# Editing a nanobody against an antibiotic biosynthesis monooxygenase

A glutamate stands out at one site on the antibiotic biosynthesis monooxygenase from Hyphomonadaceae: it is the only charged residue on the site's largely hydrophobic strands. Helices and loops complete the surface offered to a nanobody (VHH). All structures and binding outcomes here are computed, and none comes from a measurement.

Target sequence: MIGVTAKLEIQDGKQEEFEAIAKELVAKVNANEEGCLMYQLFKTQNSKTSYVFMEQYNSIDAIITHGKTEYFQAAQQKLGGCLAGAPVIEMHDLIG

Starting nanobody: EVQLVESGGGLVKPGGSLRLSCAASGFALDEVNMAWFRQAPGKEREFVSAIRSDGSIYYARSVKGRFTISRDNAKNSLYLQMNSLRAEDTAVYYCAAAFQGGPIDSVETIQYWGQGTLVTVSS

Predicted starting complex, target first:
């Protein structure tokens, strides 16, 4: 079991565009990826522009599969125009 | 368990050559984006070269023409052939893996790092 957090900073004024694209991605991941146990978007409290994807996968191969899906790659291209900087991605081992 | 283990660093004179290796375990390295980064003393970690899962190859301008990235899928290993070495190539070199796309030349999108191997270019 591997947890992933992807922290995103969004350009001010582009939050609605970002959320629309990201919500569609969340729906597709949850509908199609059996190896993905959690895939959810959160807006960071006390910030207008900070978001985090919180994800859980049953294996490294499930993470690789997620990265190769057409809908994830398409979403990445669309979201690039909304980002204020590079995403910060961290991997976590399940402890409890 | 994902591991990246670099080797092949050492002391070399200017104009010399070294070949760095990175052994990957826990995943098939041809299914993900692989890169070399380096960090000189007192500087930020910087991009050197990458090979994406589709085989596309990229180099930093400062090393293009002198360094060659390659991979051997049977050995699950990444290589960096460094020729015509200069004093400014002195750095710790890191093997890097990105599983989920994004800019390959950005430290923040790298998901796994090796421990690094030191390359010293000195007279």
């Amino acid at each position: 079991m591997i947890g992933v957090t992807a922290k995103l900073e969004i350009q001010d004024g582009k939050q609605e565009e970002f959320e629309a694209i990201a919500k569609e991605l969340v729906a597709k991941v949850n509908a199609n990826e059996e190896g993905c146990l959690m895939y959810q978007l959160f807006k960071t409290q006390n910030s207008k522009t900070s978001y985090v994807f919180m994800e859980q996968y049953n294996s490294i191969d499930a993470i690789i599969t997620h990265g190769k899906t057409e809908y994830f790659q398409a979403a990445q291209q669309k979201l690039g125009g909304c980002l204020a900087g590079a995403p910060v991605i961290e991997m976590h081992d399940l402890i409890g | 368990e994902v591991q990246l283990v670099e080797s092949g660093g050492g002391l070399v004179k200017p104009g010399g050559s070294l070949r760095l290796s990175c052994a990957a375990s826990g995943f098939a390295l041809d299914e993900v984006n692989m890169a070399w980064f380096r960090q000189a003393p007192g500087k930020e970690r910087e991009f050197v070269s990458a090979i994406r899962s589709d085989g596309s190859i990229y180099y930093a301008r400062s090393v293009k023409g002198r360094f060659t990235i390659s991979r051997d899928n049977a050995k699950n290993s990444l290589y960096l052939q460094m020729n015509s070495l200069r004093a400014e190539d002195t750095a710790v070199y890191y093997c890097a893996a990105a599983f989920q796309g994004g800019p390959i030349d950005s430290v923040e999108t790298i998901q796994y790092w090796g421990q690094g191997t030191l390359v010293t270019v000195s007279s």

Numbering runs sequentially along each chain and follows no antibody scheme. All edits are to the binder.

## Trial 1: Q100Y + P103F

Both residues lie in CDR3, with no assignable contacts because the starting design cannot be placed reliably. Predicted binding is stronger, and both edits are kept. Y100 hydrogen-bonds to target E55 amid V4, H66, F72 and I89, while F103 rests on target L83 and P87. The rings plausibly anchor the loop on hydrophobic surface, though neither can be credited alone.

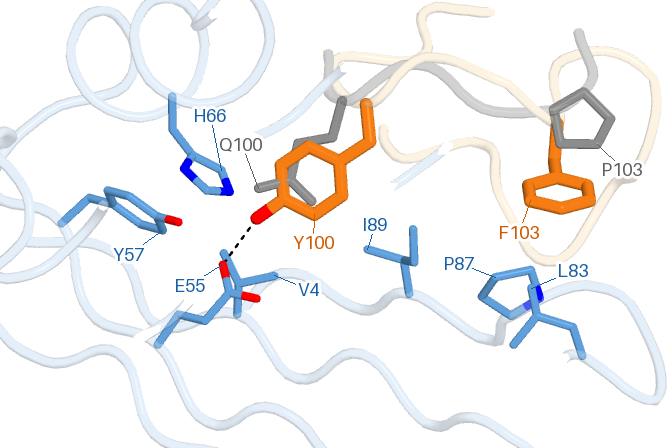
Q100Y + P103F, with old side chains gray, new ones orange, and target V4, E55, Y57, H66, L83, P87 and I89 blue. These views use one predicted model apiece and draw its polar contacts as dashes; a bond that most other predictions lack is treated as absent in the text.

## Trial 2: Q111I

CDR3 residue Q111 lies against target I89 and M91. The variant is predicted to bind worse, so glutamine stays. With isoleucine, the complex has no dependable arrangement. Despite its hydrophobic neighbours, this position may need a polar group.

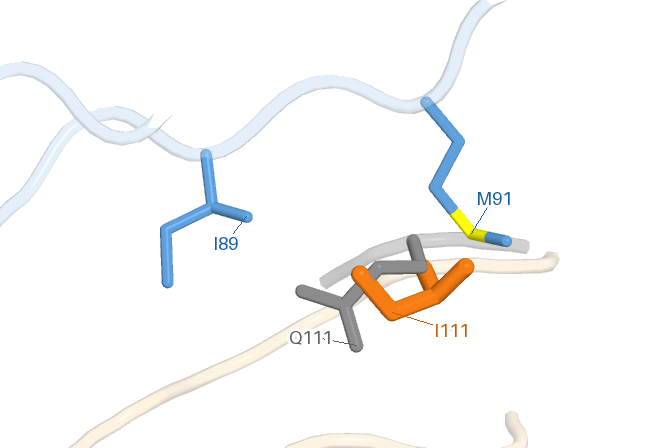
Q111I beside target I89 and M91.

## Trial 3: T109S

T109, in CDR3, touches target P87. Serine strengthens predicted binding and is carried forward. S109 hydrogen-bonds to the backbone of P87, perhaps because losing the methyl group lets the hydroxyl turn toward it.

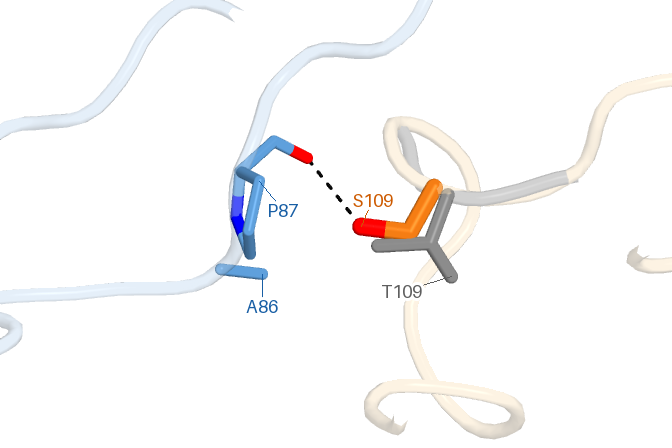
T109S with target A86 and P87.

## Trial 4: S109D + I110P

S109 holds that backbone bond, and its CDR3 neighbour I110 grazes target I89. Predicted binding is weaker, and the pair is dropped. Neither new residue keeps a lasting contact, and binder F103 loses target L83, A86 and P87. Aspartate lacks serine's hydrogen-bond donor and proline constrains the backbone, so either could displace the loop.

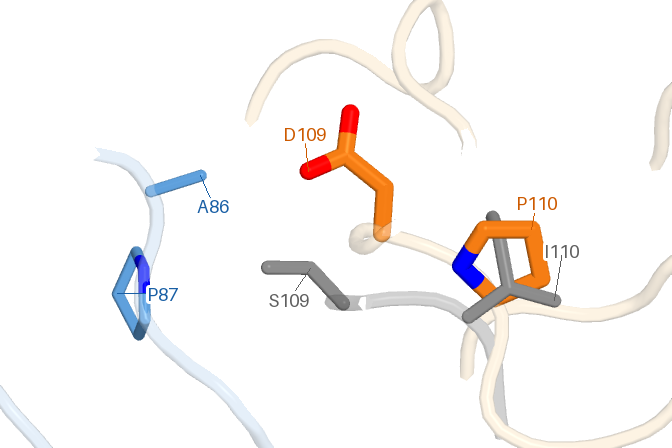
S109D + I110P with target A86 and P87.

## Trial 5: Y100F + E108Q

In CDR3, Y100 bonds to target E55, while E108 contacts target V88 and pairs backbones with I89. Predicted binding is essentially unchanged, and neither edit is kept. F100 retains the ring contacts without the E55 bond. Q108 keeps glutamate's contacts and adds target A86, touching it and hydrogen-bonding to its backbone. A loss and a gain may cancel, or both may be small.

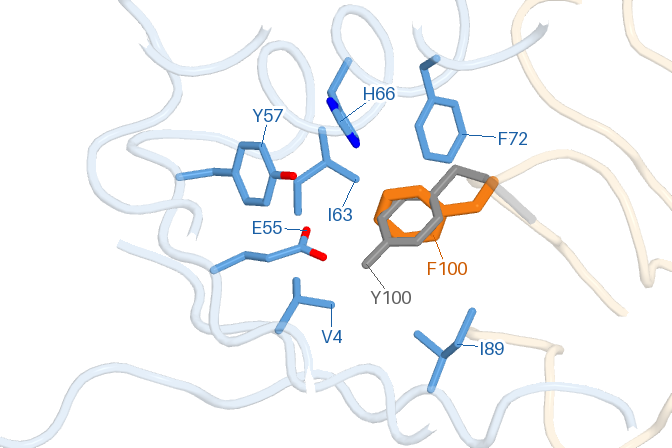
Y100F among target V4, E55, Y57, I63, H66, F72 and I89.

## Trial 6: I110M

I110 in CDR3 only brushes target I89. The methionine variant is predicted to bind better and becomes the best design so far. M110 touches I89 just as lightly, so the contacts do not explain the gain.

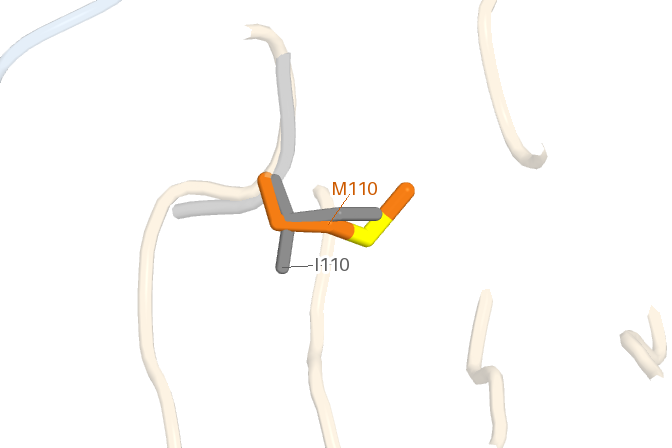
I110M, with no target residue near enough to draw.

## Trial 7: G102P

The backbone of CDR3 residue G102 hydrogen-bonds to target Q76. Proline weakens predicted binding and is discarded. P102 leans on Q76 without that bond, and binder Y100 loses target V4. Proline's rigidity or its missing amide hydrogen may be responsible.

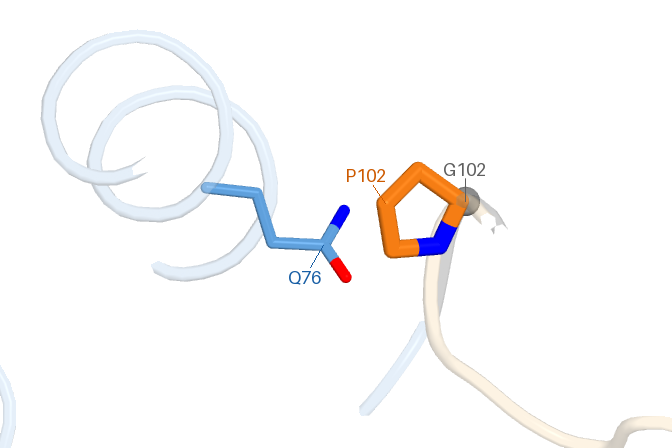
G102P beside target Q76.

## Trial 8: Q111H

Q111 in CDR3 still meets target I89 and M91. With histidine, predicted binding is stronger, and the edit stays. H111 keeps both partners, while binder Y100 gains target G67 and loses V4 and I89. A flat, polar ring may suit this spot and subtly reseat the loop.

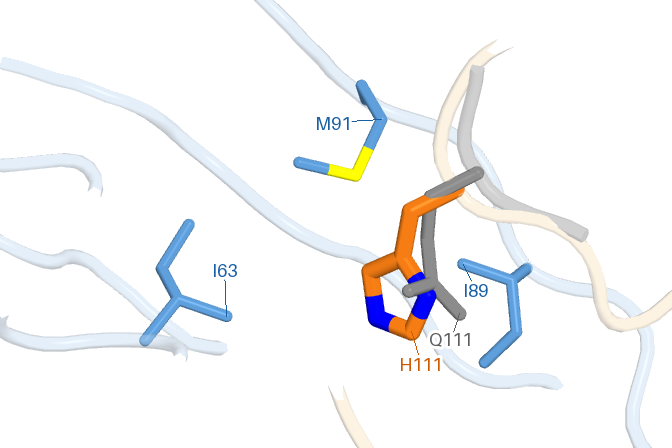
Q111H with target I63, I89 and M91.

## Trial 9: S53D + F99L + E108Q

S53 in CDR2 has no persistent partner. In CDR3, F99 covers target I60, I63 and I64, and E108 meets target V88 and I89. The combination is predicted to bind better, and all three edits are retained. D53 forms a salt bridge with target K68, L99 covers the same isoleucines, and Q108 again adds contact and a hydrogen bond with target A86. The salt bridge is a plausible contributor, but no edit is isolated.

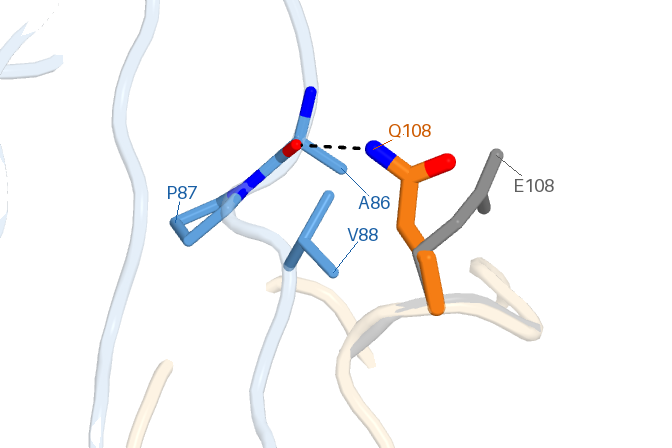
E108Q with target A86, P87 and V88.

## Trial 10: G26E + E31Q + L99Y

In CDR1, G26 skims target I60, and E31 sits near the like-charged target D61 while its backbone bonds to K68. L99 in CDR3 lies on the target's helical isoleucines. Predicted binding is weaker, so the edits are set aside. E26 still skims I60, Q31 keeps the bond and adds packing against K68, and Y99 also reaches target M91. Binder Y112 loses I60 and M91, suggesting that the bulkier Y99 crowds it, although the CDR1 edits may contribute.

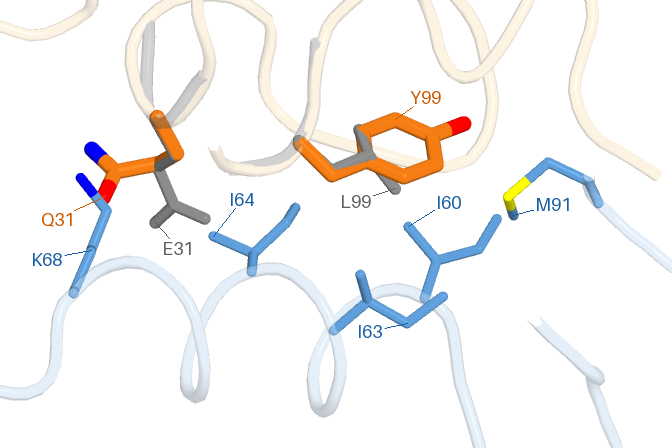
L99Y + E31Q with target I60, I63, I64, K68 and M91.

## Trial 11: E31R + V32Y + G102Y

The backbones of E31 (CDR1) and G102 (CDR3) bond to target K68 and Q76 respectively, and V32 (CDR1) touches target I64. This variant is predicted to bind far worse and is rejected. Both bonds disappear: R31 only grazes I64 and K68, while Y32 and Y102 rest on I64 and Q76. Binder Q108 also loses target A86. The combined bulk may prevent a close fit.

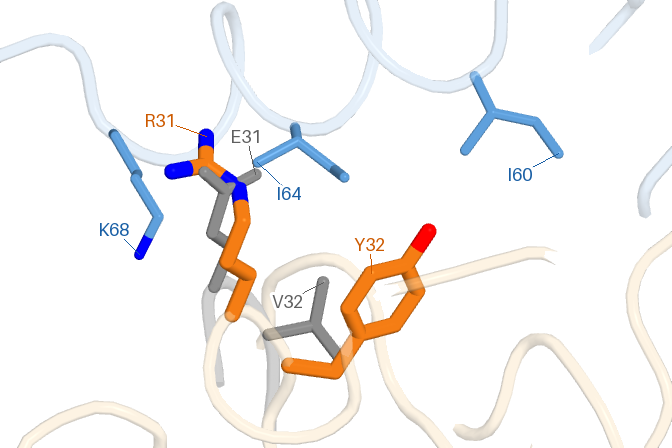
E31R + V32Y with target I60, I64 and K68.

## Trial 12: Y58K + V107P

Neither Y58 in CDR2 nor V107 in CDR3 consistently touches the target. Predicted binding is stronger, and both edits join the best design so far. The new residues also lack stable partners, and binder Q108 loses its hydrogen bond to target A86. The contacts leave the gain unexplained, though proline might stiffen CDR3 in a useful shape.

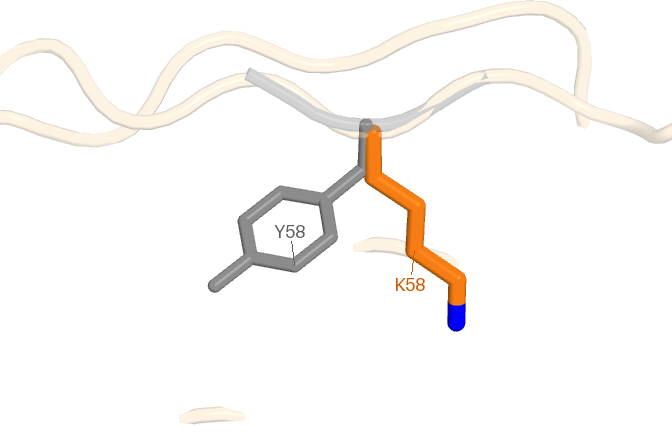
Y58K, with no target residue within drawing range.

## Trial 13: I57L + F103Y + S106K

I57 in CDR2 has no regular partner. In CDR3, F103 covers target L83, A86 and P87, and S106 brushes A86. Predicted binding stays about level, and none is adopted. L57 remains unengaged, Y103 covers the same patch, and K106 lies against A86. The patch seems to accept either aromatic ring.

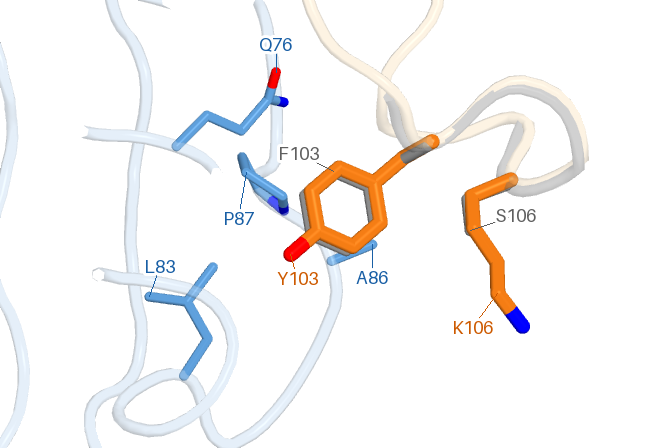
F103Y + S106K with target Q76, L83, A86 and P87.

## Trial 14: G102P

G102 in CDR3 still bonds through its backbone to target Q76, now in a design altered elsewhere. This time proline leaves predicted binding about the same, and glycine stays. P102 again trades the bond for packing, and binder Y100 loses target I89. Comparison with trial 7 suggests that proline's cost depends on the surrounding sequence.

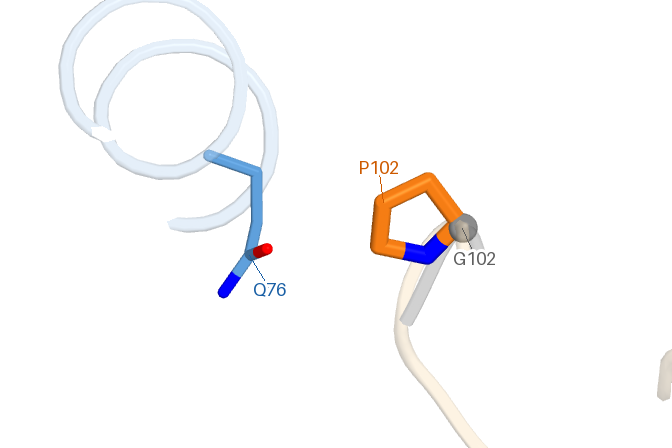
G102P next to target Q76.

## Trial 15: H111L

H111 in CDR3 sits against target I89 and M91. Predicted binding is far weaker with leucine, so histidine remains. L111 touches the same residues, while binder Y100 regains target V4 and loses G67. With isoleucine also unfavorable, the position probably needs polarity, although no specific polar partner is evident.

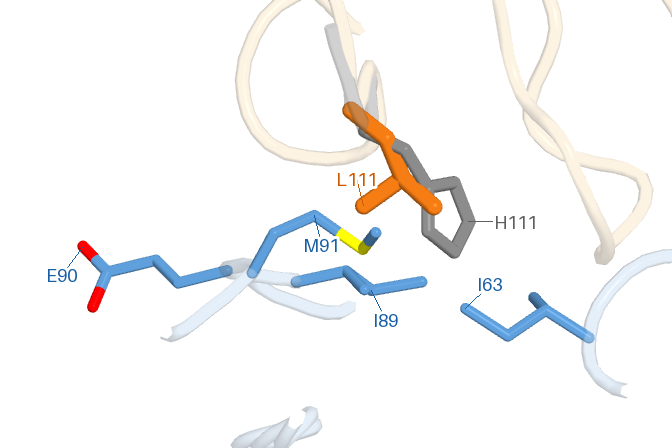
H111L with target I63, I89, E90 and M91.

## Trial 16: G26R

G26 in CDR1 makes glancing contact with target I60. Arginine makes no appreciable difference to predicted binding and is not kept. R26 is equally peripheral, and binder L99 and Y112 lose I60. The isoleucine presumably offers little to a charged side chain.

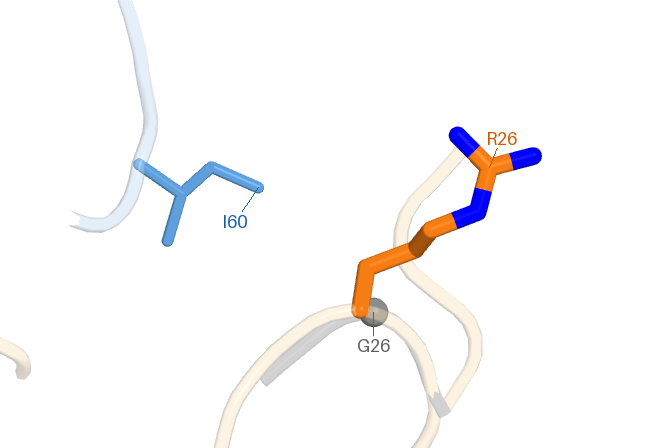
G26R near target I60.

## Trial 17: S106Y

S106 in CDR3 lightly touches target A86. The variant is predicted to bind about as well, and serine is retained. Y106 settles against A86, as lysine does in trial 13, so extra contact here appears to add little.

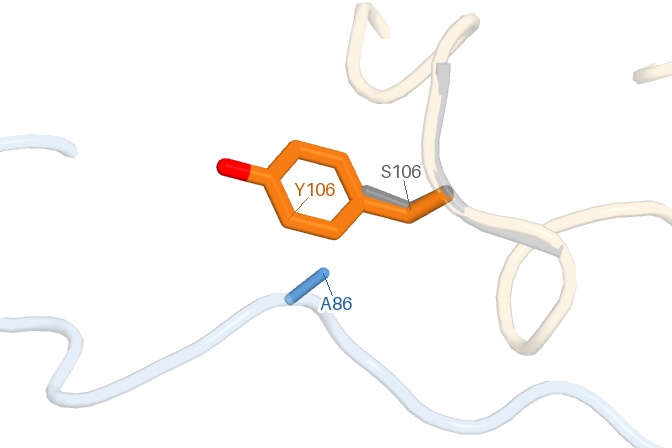
S106Y beside target A86.

## What the target wants from a binder

The overall best design comes from trial 12 and is predicted to bind far better than the start, with a confidently modelled interface. It carries S53D + Y58K + F99L + Q100Y + P103F + V107P + E108Q + T109S + I110M + Q111H.

Final sequence: EVQLVESGGGLVKPGGSLRLSCAASGFALDEVNMAWFRQAPGKEREFVSAIRDDGSIKYARSVKGRFTISRDNAKNSLYLQMNSLRAEDTAVYYCAAALYGGFIDSPQSMHYWGQGTLVTVSS

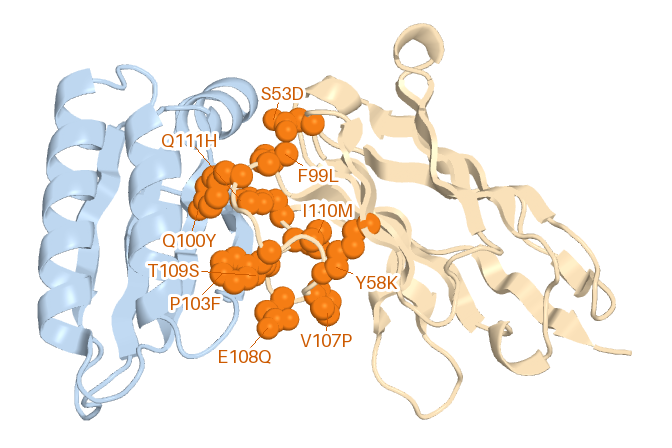
The final complex, with the target pale blue, the binder pale orange, and side chains that differ from the start as orange spheres.

The predictions favor an interface carried mainly by CDR3. An aromatic ring at binder position 100 lies among target I63, H66, F72 and I89, with tyrosine also bonding to E55. Another at 103 covers target L83, A86 and P87. Leucine at 99 suits the helical isoleucines and leaves room for binder Y112 on target I60 and M91.

Polar binder residues complete the fit: serine at 109 for the backbone of target P87, histidine at 111 against target I89 and M91, and possibly aspartate at 53 for target K68. The backbones of binder residues 31, 102 and 108 bond to target K68, Q76 and I89 respectively.

The predictions disfavor isoleucine or leucine at 111 and show no benefit from replacing glycine at 102. They also argue against S109D + I110P and against added bulk at 31, 32 and 99, although those edits are tested only in combination.